User: I'm working on a nanobody against a bacterial GNAT-family N-acetyltransferase, an enzyme of the family that moves acetyl groups from acetyl-CoA onto other molecules. The target chain may be only one domain of the full protein.
Target sequence: MAATPESIKVEPVAWLHPDAQAMRAQLSEELGARYLDRESIPNHLPREFFVDEVSVLFVAIARVQGLSIGHIALRRLGEEVELKNMYVARPLRGAGVAMRLLEAAETFAERRDVPRIILQTGDRQPEAVRFYLRMGYQRIPIYEPYQNLSYSNCFEKRFSN
Starting nanobody: DVQLVESGGGLVQAGGSLGLSCAASGTTRGPVPAGWYRQAPGKQREMVATSILDDTLKYADSAKGRFTISRDNAKNTVYLQMNSLKPEDTAVYYCNYHILVRVARIEEYWGQGTQVTVSS

Modelled complex:
Amino acid sequence: MAATPESIKVEPVAWLHPDAQAMRAQLSEELGARYLDRESIPNHLPREFFVDEVSVLFVAIARVQGLSIGHIALRRLGEEVELKNMYVARPLRGAGVAMRLLEAAETFAERRDVPRIILQTGDRQPEAVRFYLRMGYQRIPIYEPYQNLSYSNCFEKRFSN
Amino acid sequence: DVQLVESGGGLVQAGGSLGLSCAASGTTRGPVPAGWYRQAPGKQREMVATSILDDTLKYADSAKGRFTISRDNAKNTVYLQMNSLKPEDTAVYYCNYHILVRVARIEEYWGQGTQVTVSS
């Protein structure tokens, strides 16, 4: 361990924490803009694509200068644990915030003997793809419920046994 | 209202050094990302150096090894130390601040610019 000079603070929070809700809304707006013109995306995405209070397992936020600027969640998806809703405010990207959020989520999963985390991201999020590869995630086949969303990139990271 | 004031520009001989500063007023919160950009006549504005957080610094290839960005958070001021200056460094230099104003909301501000001229 080393105490690092700390400008990024990560804290687990409730799913309904007001700051977590605000950042999920920002993420939804950003993703909506990236995919607005795609003809193959359904007008109404299946409910299974979204985290809810029943499926959520873990939420964390990242703060800089006392203000919330990053979000991550884990949810139960059948027998799997799926990473959802990774968000970092755009000007702060590339500064390690997502890595800190991911480490918190992975620590949560490892402490509960979860064998892997899976995730899905779209083809218009190449920065997310590069990030997860760099963090040791590996590509896997598209999994339910995303099999009809042919542009999906799906990944896993397995933890030591 | 947030205002950025650059200072430290001027005329300097090639091989010389110049220190720029950018002080912010109208905010008690320092920038999260801050940076220096420059624009030479007939060219587009380009990044020179940015500081996203205190320990995450990025430099243009033309600036690496010669320029240093730093911050004084107590003075809400960002600096650019320019060493080994070359005539091609001649440009108007602008500071850029991104300031957190509320949860997940960041506003961008630019200074008016300061002229740097490097004579051969």
How does this starting design sit on the target?

Reply: All three CDRs take part. In CDR1, R29 lies against the target's Q65 and L67, the backbone of G30 hydrogen-bonds to Q65, V32 rests on V64 and L92, and P33 covers P91. In CDR2, I52 touches L92 and A95, L53 reaches I8 and A95, and T56 also meets A95. In CDR3, H98 and I106 sit on P91, L100 fills in against V64, L67 and I69, V103 touches D19, and A104 pairs backbone to backbone with S68. So the binder faces a largely greasy surface made of a target strand (64 to 69), a loop (87 to 95) and part of a helix (19 to 26). Residues are numbered straight along each chain, not by an antibody scheme. Both the structures and the effects of each change are computed, inferred from how a structure prediction model scores the interface; nothing here is measured.

User: Take L53T first. L53 is in CDR2, against the target's I8 and A95. Claim: the L53T mutant is a better binder than the working design. Agree or disagree?

Reply: Disagree; it is predicted to bind worse, so L53 stays. T53 makes only slight contact with L92 and A95, and I8 is left uncovered. Threonine is smaller and more polar than leucine, which probably costs greasy contact here.

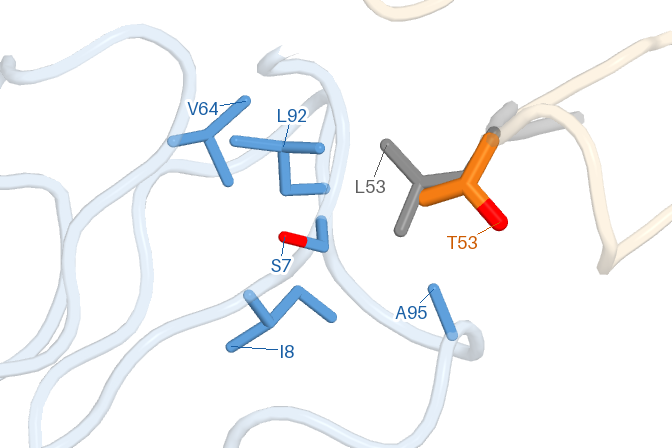
Close-up of L53T, with the old side chain in gray, the new one in orange and target residues S7, I8, V64, L92 and A95 in blue. Here and below, any dashes link polar atoms that lie close in one sampled model; only those that persist from model to model count as bonds in the text.

User: Next is R102V, in CDR3. R102 only grazes the target's L67. Should it go into the affinity-maturation round?

Reply: No; the model expects it to weaken binding, and the working design keeps R102. V102 grazes L67 just as the arginine does, so the contacts don't explain the loss. The substitution removes a positive charge, but nothing in the modelled interface shows what that charge was doing.

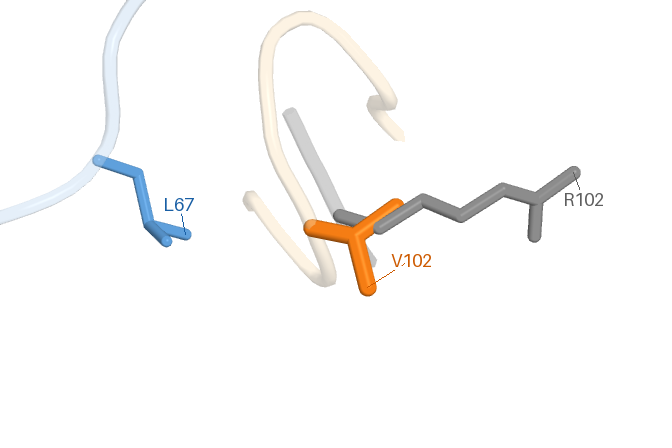
Close-up of R102V beside target residue L67.

User: T56H, then. T56 is at the CDR2 end of the interface, touching the target's A95. Keep or toss, binding-wise?

Reply: Either; predicted binding is about the same, and T56 is retained. H56 still touches A95, and its side chain adds hydrogen bonds to the backbone of G94 and A95. Those new bonds look favorable on paper, yet they bring no predicted gain, perhaps because polar groups give up water to form them.

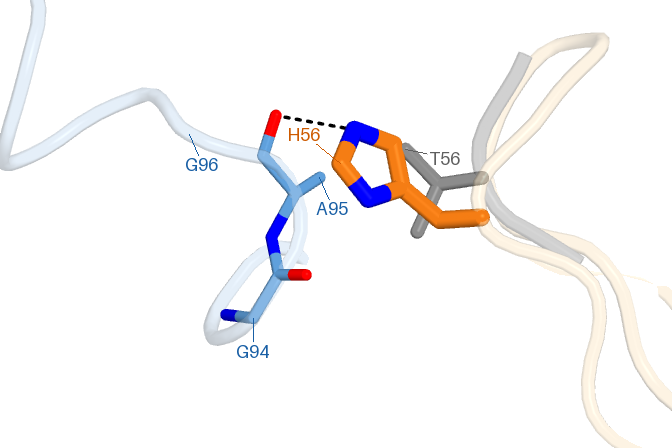
Close-up of T56H, with target residues G94, A95 and G96.

User: Now V32N in CDR1. V32 sits on the target's V64 and L92. Would ordering it give me a better binder than I have now?

Reply: No, a worse binder, according to the prediction, so V32 stays. The model doesn't settle on a placement for N32, so no new contacts can be read with confidence. A likely reason is polarity: asparagine's amide is a poor match for a valine and a leucine.

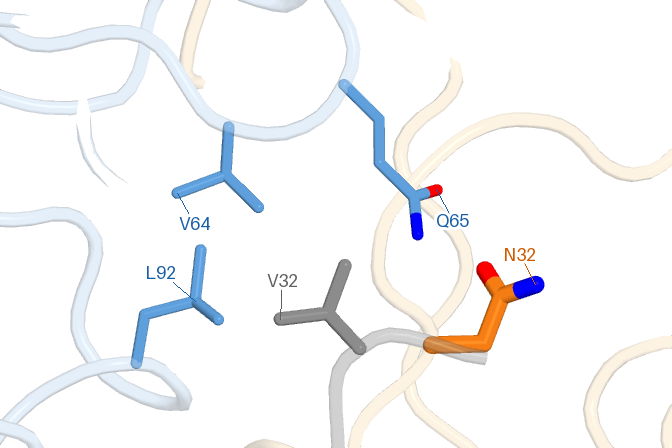
Close-up of V32N, with target residues V64, Q65 and L92.

User: What about A104V, in the middle of CDR3? A104 pairs backbone to backbone with the target's S68. Claim: the mutant beats the working design. Agree or disagree?

Reply: Disagree; it comes out about equal in the prediction, and A104 is kept. V104 holds the backbone pairing with S68, and its larger side chain also reaches M23 on the target helix. The extra greasy contact seems to be worth little by itself.

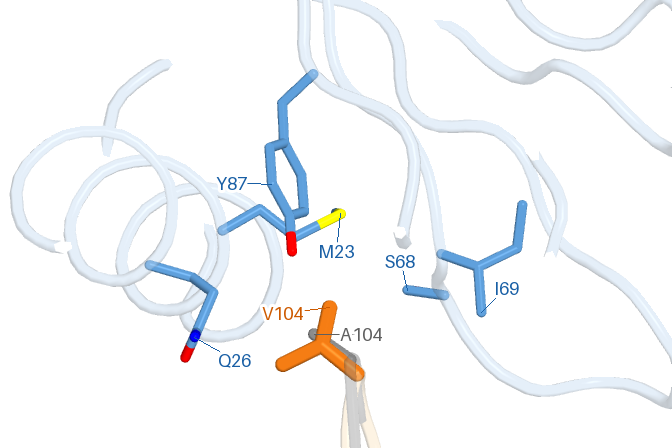
Close-up of A104V, with target residues M23, Q26, S68, I69 and Y87.

User: L100K is also in CDR3. L100 lies against the target's V64, L67 and I69. Should it go into the affinity-maturation round?

Reply: No; it is predicted to undermine binding severely, and L100 remains. K100 has no reliable placement in the model. The probable cause is charge: lysine carries a positive one, and the three target side chains that leucine was covering are all greasy and offer it no partner.

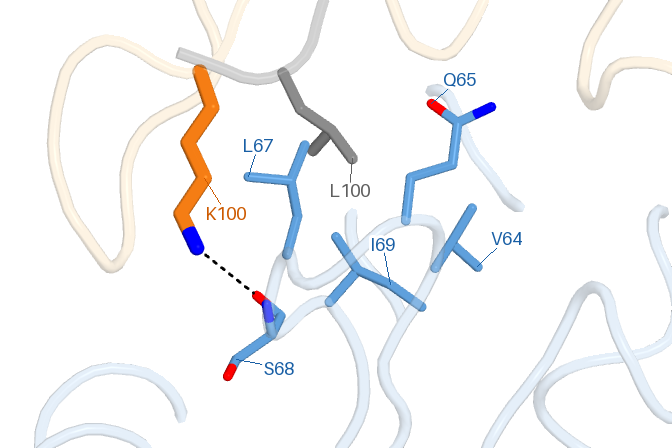
Close-up of L100K, with target residues V64, Q65, L67, S68 and I69.

User: I52L looks much milder. I52, in CDR2, touches the target's L92 and A95. Keep or toss?

Reply: Toss; binding is predicted to worsen, and I52 stays. Both side chains are greasy and the same size, so polarity can't be the reason. What differs is where the chain branches, and that shape may matter at this spot. The model is unsure where L52 goes, so this remains a tentative reading.

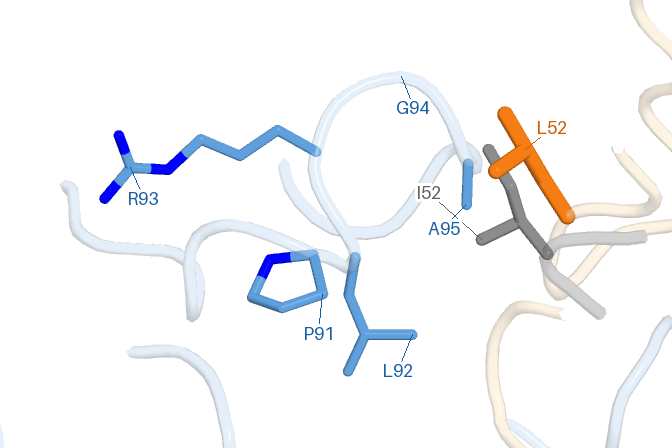
Close-up of I52L, with target residues P91, L92, R93, G94 and A95.

User: Then D54G, at the tip of CDR2. D54 has no steady contact with the target. Would ordering it give me a better binder than I have now?

Reply: Yes, a better binder, by the model's estimate, and D54G becomes part of the working design. G54 has no steady target contact either; the changes are next door. L53 now touches the target's V64 and pairs backbone to backbone with E6, while D55 reaches P5. Glycine has no side chain and a more flexible backbone, which may let the loop settle closer.

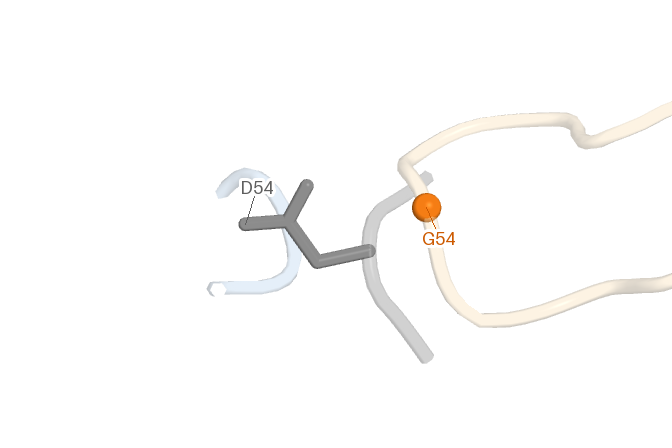
Close-up of D54G, where no target residue is near enough to be drawn.

User: With G54 in place, D55 lies against the target's P5. Claim: the D55Y mutant is a better binder than this working design. Agree or disagree?

Reply: Disagree; the two are predicted to be about equal, and D55 is kept. Y55 stays on P5 and adds a side-chain hydrogen bond to the backbone of A95. As with T56H, an added polar contact near A95 doesn't turn into a predicted gain.

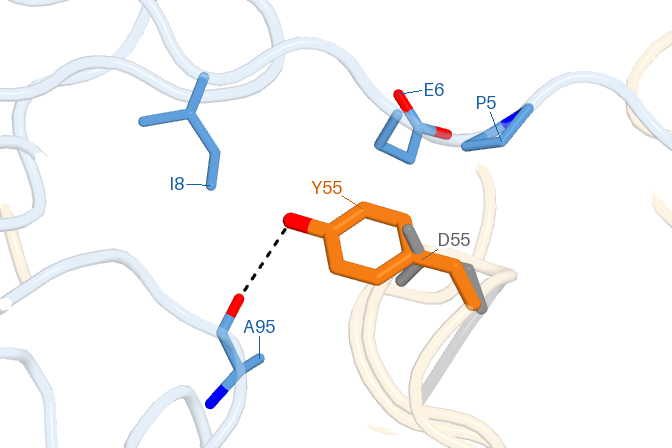
Close-up of D55Y, with target residues P5, E6, I8 and A95.

User: P33D is in CDR1, where P33 covers the target's P91. Should it go into the affinity-maturation round?

Reply: No; it is expected to bind worse, and P33 stays. D33 does find a partner, forming a salt bridge with the target's R90, but it leaves P91 and the whole pose shifts. R29 comes off Q65, and both V32 and I52 come off L92. D55, A104 and I106 pick up new contacts with G94, M23 and I69. The likely lesson is that one salt bridge doesn't make up for disturbed greasy packing.

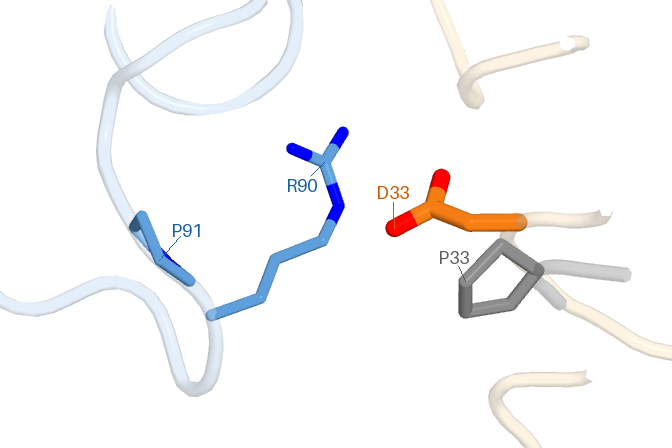
Close-up of P33D, with target residues R90 and P91.

User: I106F is near the end of CDR3. I106 touches the target's P91 and L92. Keep or toss, binding-wise?

Reply: Keep; binding is predicted to improve, and F106 joins G54 in the working design. F106 holds on to P91 and L92 and extends to A89, probably because its broad, flat ring covers more of this greasy loop. A104 also comes to rest on M23. Some contacts go: L53 loses its backbone pairing with E6, D55 leaves P5, and L100 leaves V64. The contacts that arrived with D54G are therefore not all essential to a good prediction.

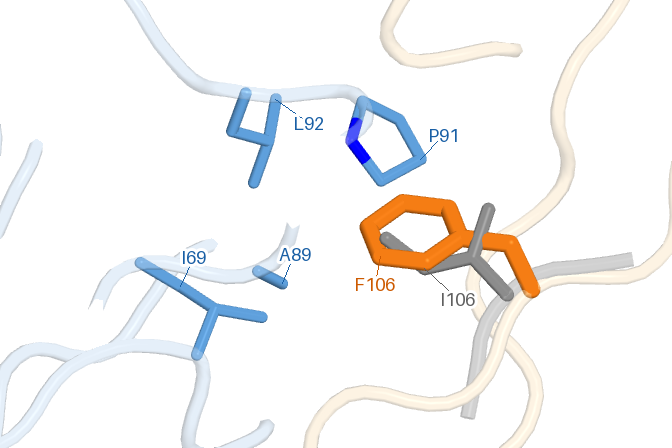
Close-up of I106F, with target residues I69, A89, P91 and L92.

User: Back to position 33, with P33I this time. P33 still covers the target's P91. Would ordering it give me a better binder than I have now?

Reply: No, a worse binder, the model predicts, so the proline stays. I33 itself looks well placed, touching both P91 and L92, and V32 regains V64. The losses are in CDR2, where I52 comes off L92 while L53 and T56 both come off A95. Isoleucine is bulkier than proline, and that may push the neighboring loop out of place.

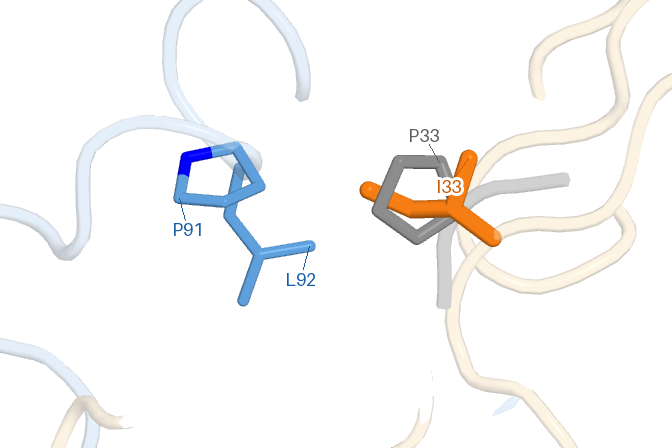
Close-up of P33I, with target residues P91 and L92.

User: V103F is in CDR3. V103 touches the target's D19 and M23, and its backbone hydrogen-bonds to Q26. Claim: the mutant binds better than the working design. Agree or disagree?

Reply: Disagree; it is predicted to bind far worse, and V103 stays. F103 still finds greasy contact, with A22 and M23 as well as S68, but D19 and the hydrogen bond to Q26 are lost. The phenylalanine ring may simply be too bulky and greasy for this spot, though the contacts alone don't prove it.

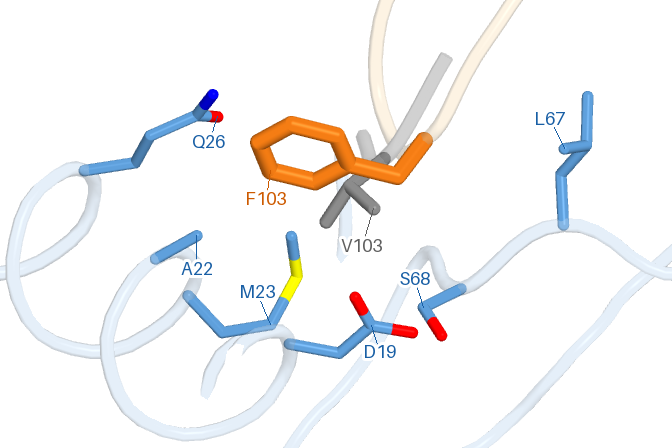
Close-up of V103F, with target residues D19, A22, M23, Q26, L67 and S68.

User: And V103P, at the same position and starting from the same contacts with D19, M23 and Q26? Should it go into the affinity-maturation round?

Reply: Optional; predicted binding seems unaffected, and V103 is kept. P103 only brushes D19, M23, L67 and S68, and the hydrogen bond to Q26 is gone. That is informative: if proline can lose that bond at no predicted cost, its loss is unlikely to be what sinks V103F. The bulk of the phenylalanine remains the better guess.

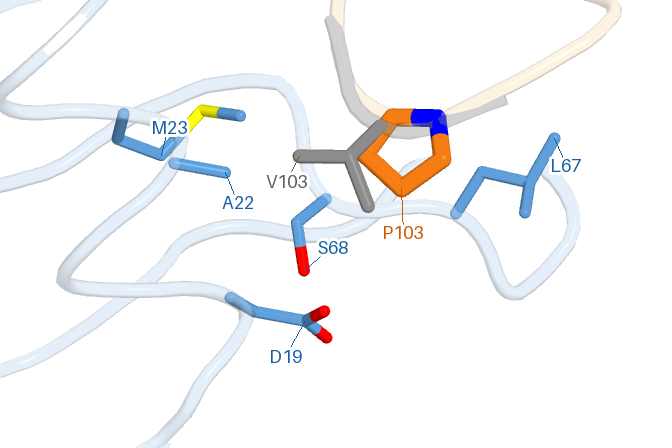
Close-up of V103P, with target residues D19, A22, M23, L67 and S68.

User: Let me retry A104V now that G54 and F106 are in place. A104 touches the target's M23 and pairs backbone to backbone with S68. Keep or toss?

Reply: Either; binding is again predicted to be about the same, and A104 stays. V104 keeps both contacts and adds I69 and A89. L53 regains its pairing with E6, D55 returns to P5, and L100 returns to V64. It is a longer list of contacts with no predicted gain, and the contacts don't say why.

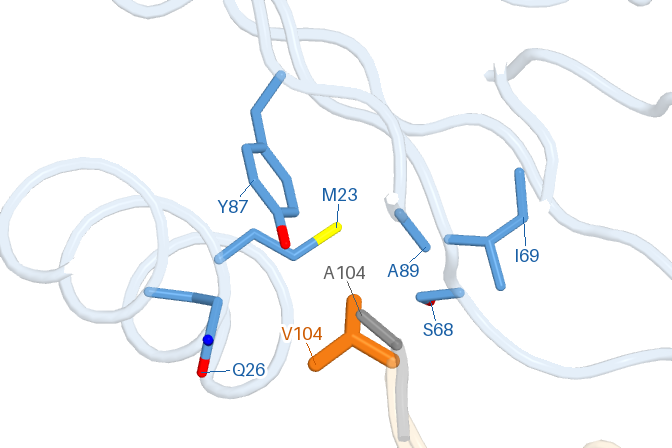
Close-up of A104V in the updated working design, with target residues M23, Q26, S68, I69, Y87 and A89.

User: K58W is at the edge of CDR2, where K58 just brushes the target's R93 and G94. Would ordering it give me a better binder than I have now?

Reply: No, an equivalent binder, as far as the model can tell, and K58 remains. W58 only brushes G94. Even a large aromatic side chain can add little where it hardly meets the target.

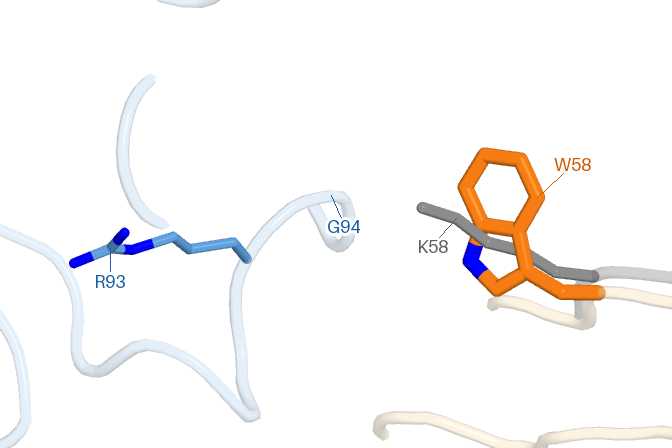
Close-up of K58W, with target residues R93 and G94.

User: R105N is in CDR3, and R105 makes only a glancing contact with the target's Q26. Claim: the mutant is a better binder than the working design. Agree or disagree?

Reply: Disagree; it's predicted to be about equal, and R105 stays. N105 has the same glancing contact with Q26. Dropping the positive charge seems to make no difference, which fits a side chain that was doing little at the interface.

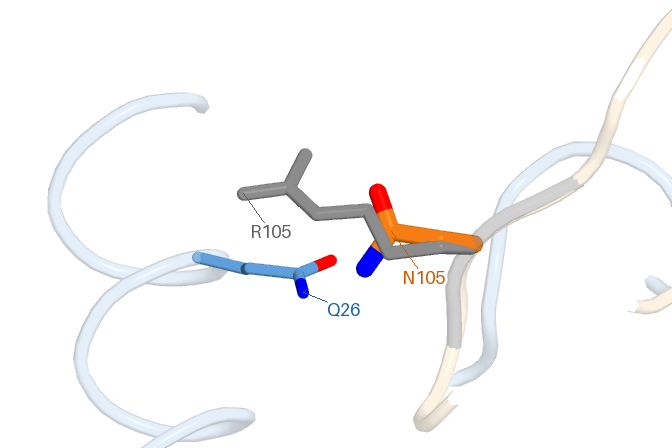
Close-up of R105N beside target residue Q26.

User: One more at position 103: V103H. V103 still has D19, M23 and the backbone hydrogen bond to Q26. Should it go into the affinity-maturation round?

Reply: Optional; the prediction shows binding about unchanged, and V103 is retained. H103 swaps one set of contacts for another. It lies against L67 and S68, and its side chain hydrogen-bonds to S68, both to the backbone and to the side chain. Histidine is polar enough to use that serine, which may offset what valine gave up.

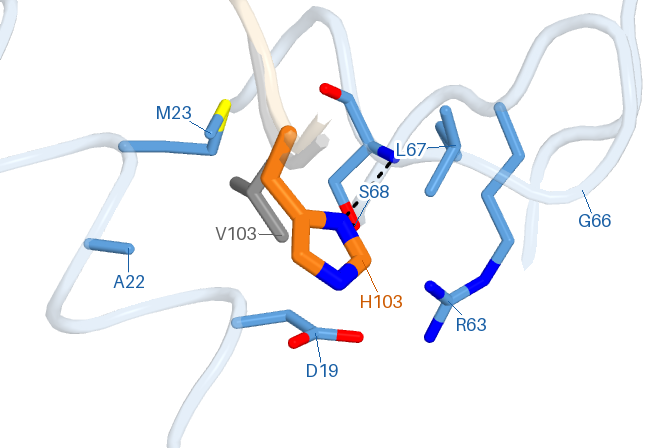
Close-up of V103H, with target residues D19, A22, M23, R63, G66, L67 and S68.

User: So which design comes out on top?

Reply: The starting nanobody with D54G+I106F. It is predicted to be far better than the start, with moderate confidence in its modelled interface. Each substitution gave a predicted improvement when it was added.
Final design: DVQLVESGGGLVQAGGSLGLSCAASGTTRGPVPAGWYRQAPGKQREMVATSILGDTLKYADSAKGRFTISRDNAKNTVYLQMNSLKPEDTAVYYCNYHILVRVARFEEYWGQGTQVTVSS

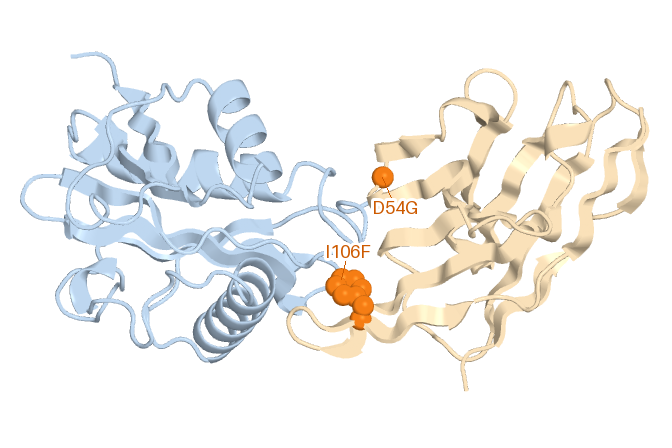
The whole final complex, with the target in pale blue, the binder in pale orange and the side chains that differ from the start, at positions 54 and 106, as orange spheres.

User: What does this target want from a binder, then?

Reply: The predictions favor a greasy, well-shaped surface, carried mainly by binder positions 32, 33, 52, 53, 100 and 106. Keep valine at 32 and leucine at 53 and 100, over the target's V64, L67, I69, L92 and A95. The polar replacements tried there are all predicted to hurt, and a charge at 100 hurts most. Shape counts too: isoleucine is favored over leucine at 52, and proline at 33 over both aspartate and isoleucine. At 106, an aromatic ring across A89, P91 and L92 is favored over isoleucine.

At 54, glycine is favored over aspartate although neither touches the target, so loop residues outside the contact area deserve attention. Position 103 accepts valine, proline or histidine, but phenylalanine is predicted to be very costly. Position 104 takes alanine or valine, and both keep the backbone pairing with S68.

Positions 55, 56, 58 and 105 look tolerant, so the substitutions tried there are not where the predictions find gains. Keep R102, though its role is unexplained. R29, G30 and H98 also touch the target but were never varied, so their importance is open. Above all, avoid trading greasy packing for a single new polar contact: the salt bridge from D33 didn't rescue its mutant, and the added hydrogen bonds at 55 and 56 brought no predicted gain.